The starting design is a 68-residue minibinder that lays two strands and their neighbouring loops across a helical face of its target, 4a-hydroxytetrahydrobiopterin dehydratase from Bacillales.

Target sequence: MEDVKVQAEKMDGWSVENEVVIRKFKFVKYLDGISFAEKIGTYAESVQHHPFISIDYTTVTVSWTTHSKNALTEKDIAAAKACNNLYRLFN

Starting binder sequence: MRIEPERVGDTLSVRVDGVPQPPVAVAASRARYDAGFRAEVRRGYLWIFFDDDDDDDDDVPVDVLRLR

Binder Y45, W47 and V64 cover the region around target T42, Y43 and S46, while binder residues 60 to 63 follow the helix from target K81 to L89. Salt bridges join binder D63 to target K39 and binder R66 to target E38. These structures and the binding effects below, however plausible, are computed rather than measured.

## Design 1: A shorter side chain at 60

What does I3V+R32K+G36P+V60A do? It is predicted to be strongly deleterious, and is dropped. Binder V60 rested on target K81 and A82, and alanine would cover less of them. Proline at 36 may also strain a loop. The variant has no reliable placement on the target, so both explanations are inferences.

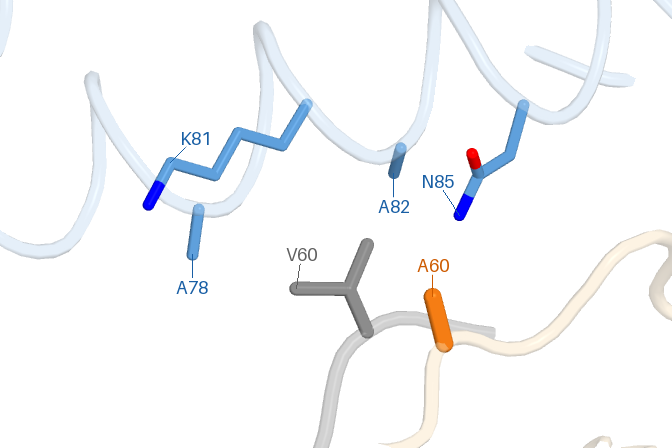
V60A overlaid on the earlier pose near target K81 and A82, with the old side chain gray, the new one orange and target residues blue. Dashes in these pictures mark polar contacts in a single prediction; the text follows the consensus of the predictions, so the two can differ.

## Design 2: Asparagine at 60, leucine at 62

How does S29V+V60N+V62L+L65V fare? It ranks worse, so the starting design stays. Binder N60 meets target K81 and N85 but loses A82, while the longer L62 moves from target N85 to L89. Binder R43 also stops packing against target S46 and Q48. The new contacts apparently do not repay those lost.

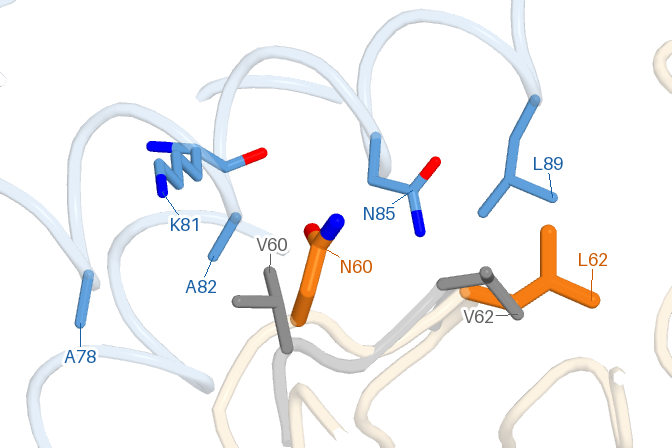
V60N+V62L beside target K81, A82, N85 and L89.

## Design 3: Leucine at 30, tyrosine at 47

What follows from P22R+V26I+R30L+W47Y? The modelled interaction gets stronger, and all four substitutions enter the best design so far. Two previously unengaged binder positions join the interface: R22 forms a salt bridge from its loop to target E38, and L30, on the helix, lies against target R88 and L89. Binder Y47 keeps tryptophan's hydrogen bond to target S46 but gives up target Y43 and V47.

The binder also shifts. Its V24 meets target L89, which I26 grazes, and its A27 forms a backbone-to-backbone hydrogen bond with that leucine. Wider coverage of this hydrophobic helix end may explain the gain, though no substitution is isolated.

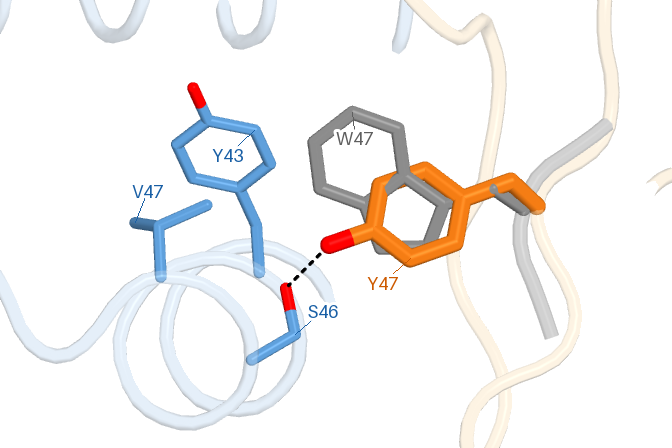
W47Y beside target Y43, S46 and V47.

## Design 4: Tryptophan at 60, valine at 63

Where does A27Y+F50E+V60W+D63V land? It is predicted to impair binding and is not kept. Binder Y27 loses alanine's backbone hydrogen bond and its contacts with target F90 and N91. Binder V63 keeps its packing but cannot form a salt bridge with target K39, and W60 reaches target A78 while leaving A82. A new salt bridge from binder E50 to target R88 seems insufficient compensation.

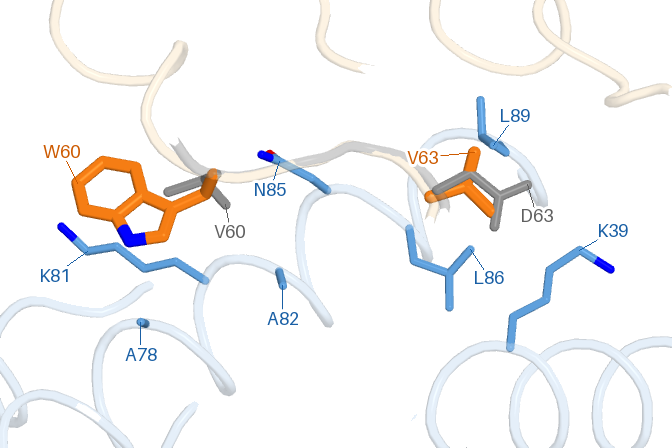
V60W+D63V among target K39, A78, K81 and L89.

## Design 5: Charges at 30 and 60

What is the effect of I26V+L30E+Y45W+V60K? It ranks far worse and is discarded, with no dependable bound structure. Binder K60 would bring a positive charge close to target K81, where valine used to pack. Binder E30 might pair with target R88, but would be a poor neighbour for target L89.

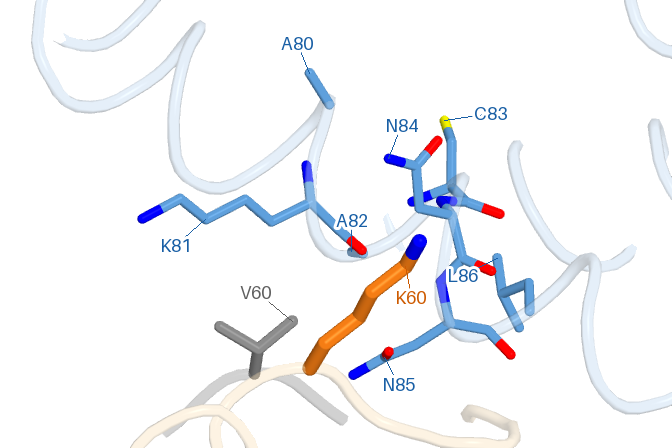
V60K overlaid on the earlier pose near target K81, A82 and N85.

## Design 6: Arginine at 30, phenylalanine at 47

How does P5L+L30R+Y47F+D58N compare? It is predicted to be very harmful and is left behind. No convincing complex emerges, but binder F47 lacks the hydroxyl that probably bonded to target S46, and R30 would place a like charge near target R88. The starting design docked with R30, so that arginine is unlikely to be the whole explanation.

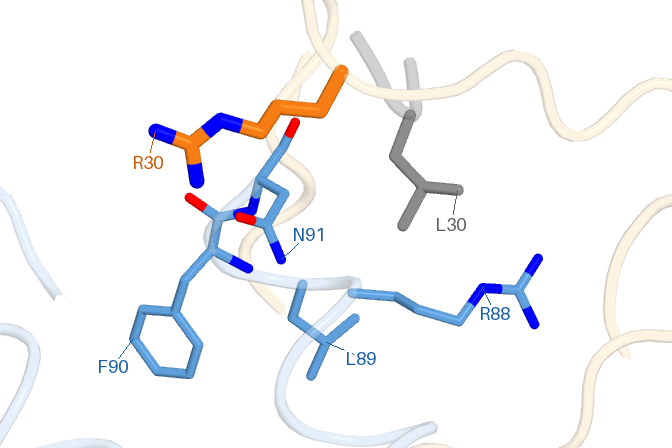
L30R overlaid on the earlier pose near target R88 and L89.

## Design 7: Glutamates at 22 and 62

What happens with R22E+I26L+Y33N+V62E? The modelled interaction gets much weaker, and nothing carries forward. The binder's position becomes uncertain. Reversing the charge at 22 would turn attraction to target E38 into repulsion, and E62 would put a charge where valine lay against target N85.

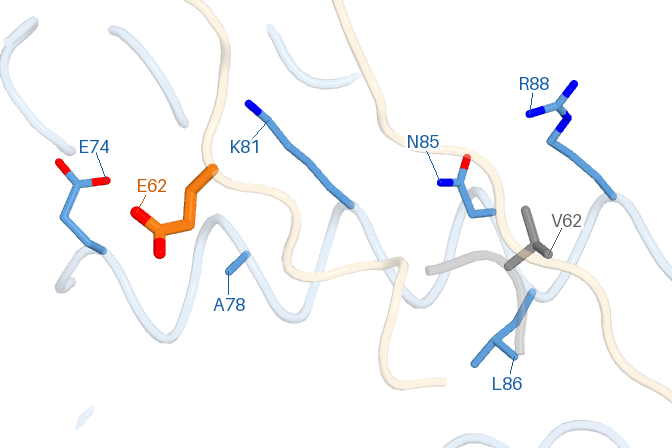
V62E overlaid on the earlier pose near target K81, N85 and R88.

## Design 8: Tryptophan at 50, threonine at 62

How does R22H+S29R+F50W+V62T turn out? It is predicted to impair binding severely and is dropped, with no clear docking arrangement. Mostly neutral histidine at binder 22 would probably forfeit the salt bridge to target E38. Binder W50 may crowd target R88, while T62 adds polarity to the packing against target N85.

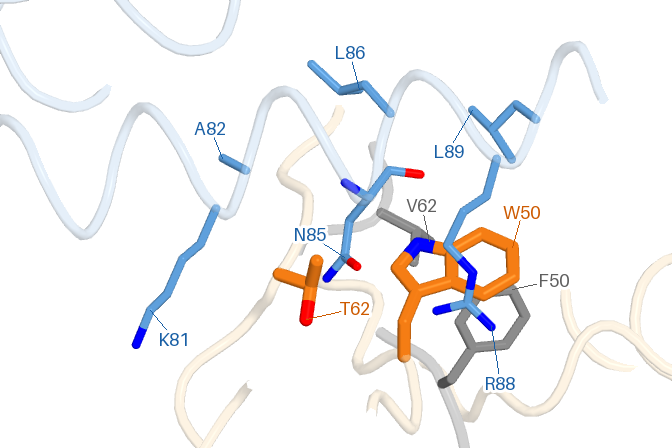
V62T+F50W overlaid on the earlier pose near target N85, R88 and L89.

## Design 9: Polar groups at 62 and 64

What comes of I26Y+S29L+V62Q+V64T? It ranks far worse and is set aside. Binder V64 sat against target T42 and Y43, and V62 against target N85. Burying polar replacements there could cost them their hydrogen bonds to water, although there is no trustworthy structure to check.

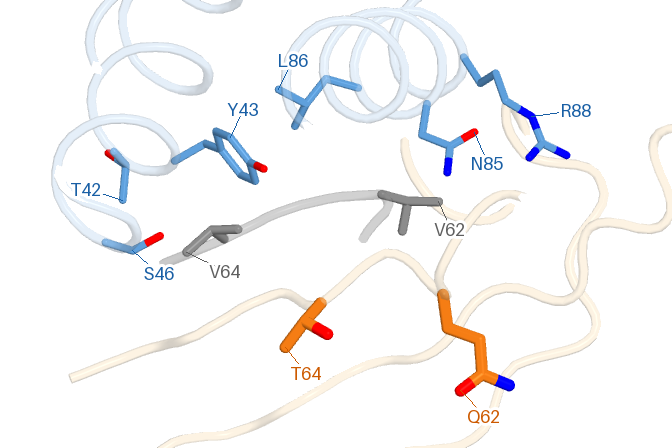
V64T+V62Q overlaid on the earlier pose near target T42, Y43 and N85.

## Design 10: Serine at 30, valine at 63

What does V24T+L30S+D63V bring? It is predicted to be strongly deleterious and is not retained, and its binding geometry is unresolved. All three original binder residues touched target L89. Threonine and serine would thin the hydrophobic cover there, while V63 removes the charge that paired with target K39.

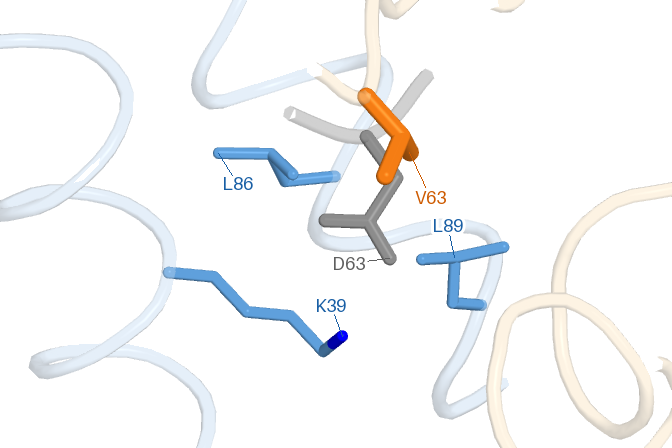
D63V overlaid on the earlier pose near target K39, L86 and L89.

## Design 11: Glutamate at 33, leucine at 63

How does A25P+Y33E+D63L fare? It is predicted to improve binding and becomes the best design so far. Binder L63 gives up the salt bridge and the contact with target L86, but still lies against target K39 and L89. Leucine may suit the hydrocarbon stem of that lysine. Binder P25 and E33 only brush target L89 and R88, respectively.

Elsewhere, binder F37 and F50 gain packing against target L89 and N85, respectively, as binder V24 and V60 lose it. These trades do not clearly explain the gain, and credit belongs to the whole set.

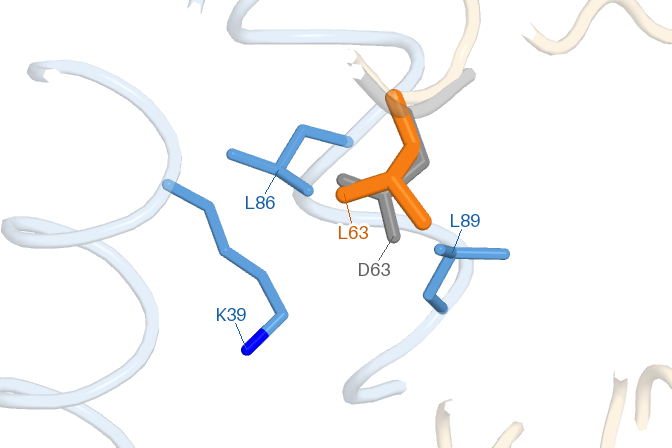
D63L beside target K39, L86 and L89.

## Design 12: Serines at 27 and 30

Where does A27S+L30S+Y45H+P61V land? The modelled interaction gets far weaker, with no settled placement, and the set is dropped. Binder S30 would lose much of leucine's reach toward target R88 and L89, and H45 offers target T42 and S46 a smaller ring. Replacing binder P61 may loosen the loop whose backbone bonds to target N85.

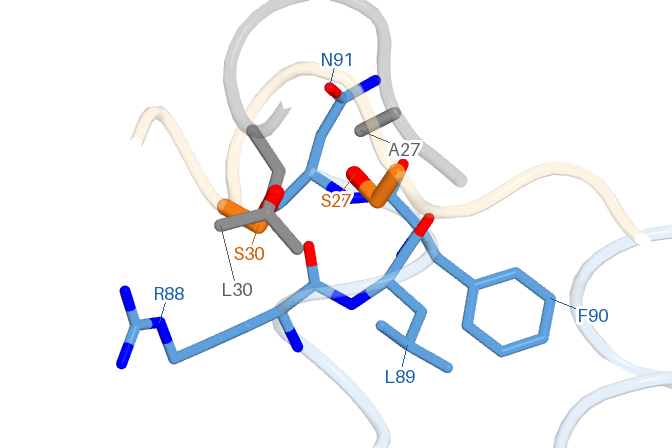
A27S+L30S overlaid on the earlier pose near target R88, L89, F90 and N91.

## Design 13: Glutamine at 60, aspartate at 61

What results from L30W+F50Q+V60Q+P61D? It is predicted to be very harmful and is discarded. Polar groups replace binder side chains that packed against target Y43, K81, A82, N85 and R88, and W30 may be too bulky for leucine's place. Without a reliable complex, the cause remains open.

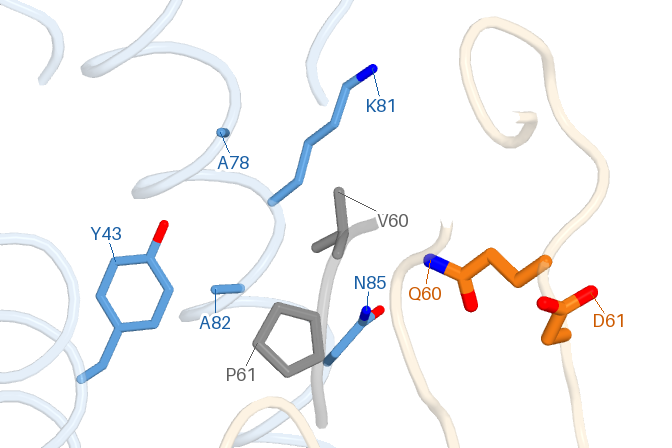
V60Q+P61D overlaid on the earlier pose near target Y43, K81, A82 and N85.

## Design 14: Alanine at 50, isoleucine at 62

How does D34R+F50A+V62I compare? It ranks worse and is not kept. Binder F50 spanned target N85 and R88, whereas alanine only skims the arginine. Binder I62 retains valine's partners, and R34 makes no lasting contact. Elsewhere, binder F37 leaves target L89 and binder D52 gains a salt bridge to target R88. The missing ring is a plausible cause.

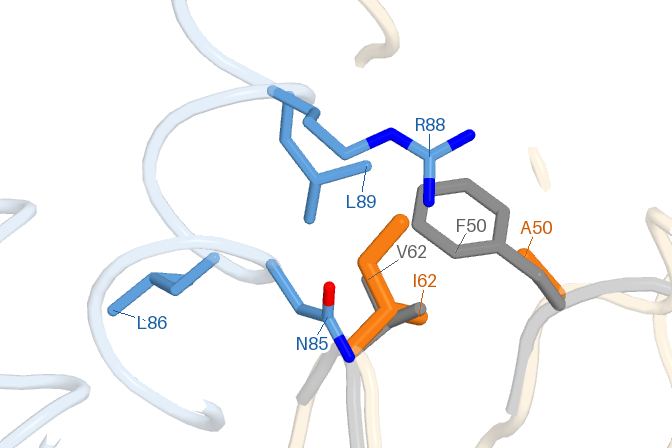
V62I+F50A beside target N85, R88 and L89.

## Design 15: Charges at 29 and 36, isoleucine at 62

What does S29E+G36R+V62I do? It is predicted to be neutral, so the best design so far stands. Binder I62 still rests on target N85 and L89, and the new charges hardly engage the target. Both V62I and the lost binder F37 contact recur here without a net penalty, which points further toward F50A as the previous design's problem.

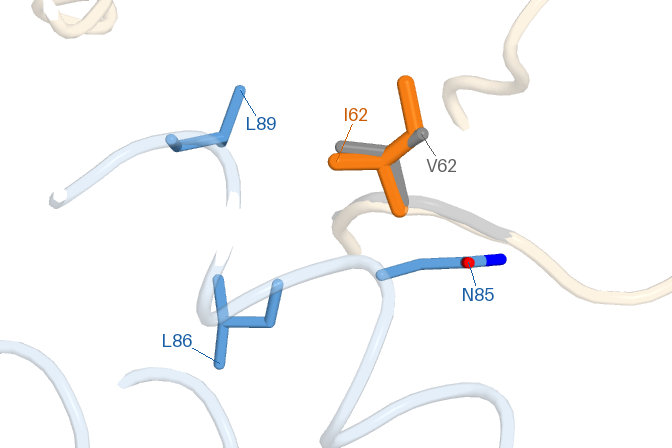
V62I beside target N85, L86 and L89.

## Design 16: Glutamate at 63, methionine at 65

What happens with F50Y+D57L+L63E+L65M? It is predicted to impair binding greatly and is dropped, with no well-defined complex. Binder Y50 adds a hydroxyl near target N85 and R88, and E63 puts a charge beside target L89. Yet earlier designs docked with aspartate at 63, so that charge alone is an incomplete explanation.

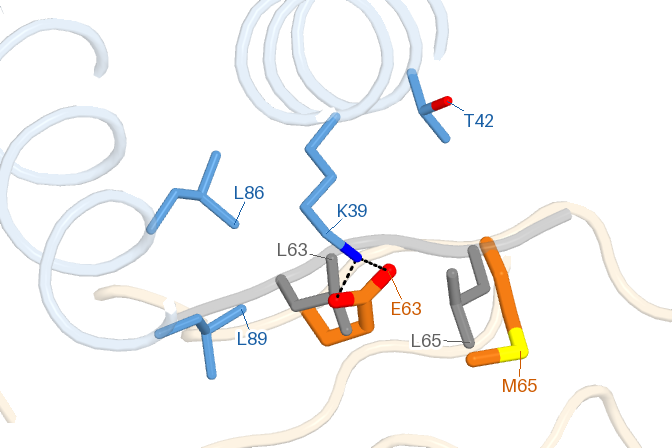
L63E+L65M overlaid on the earlier pose near target K39, T42 and L89.

## What this target wants

The overall best is design 11, which carries P22R+A25P+V26I+R30L+Y33E+W47Y+D63L and ranks far better than the start.

Final binder sequence: MRIEPERVGDTLSVRVDGVPQRPVPIAASLAREDAGFRAEVRRGYLYIFFDDDDDDDDDVPVLVLRLR

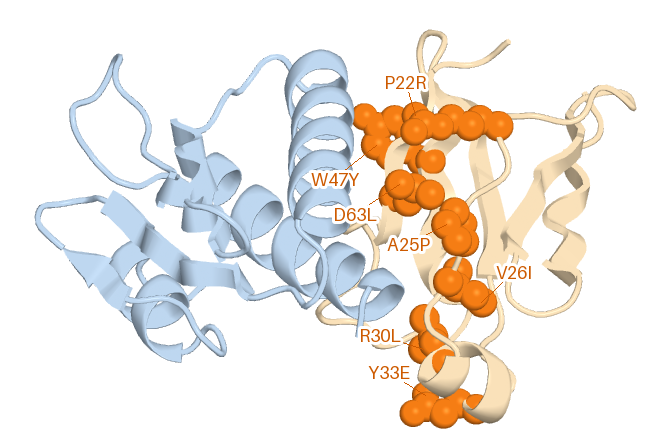
The final complex, with the target pale blue, the binder pale orange and side chains that differ from the start as orange spheres.

The predictions favor a nonpolar binder stretch of V60, P61, V62, L63 and V64, lying across target K39, T42, Y43, K81, A82, N85 and L89. Isoleucine appears tolerated at 62. Around target R88 and L89, they favor leucine at binder 30 and phenylalanine at 50, with a small residue at 27 letting the backbones hydrogen-bond. Binder tyrosines at 45 and 47 cover target S46, and arginine at 22 pairs with target E38.

They disfavor designs that replace binder L30, F50 or V60, put polar side chains at 61, 62 or 64, or reverse the charge at 22. A new salt bridge to target R88 does not rescue designs that lose the ring at binder 50. Because substitutions always come in groups, these preferences are inferred, but the overall pattern favors well-fitted hydrophobic coverage supported by selected polar contacts.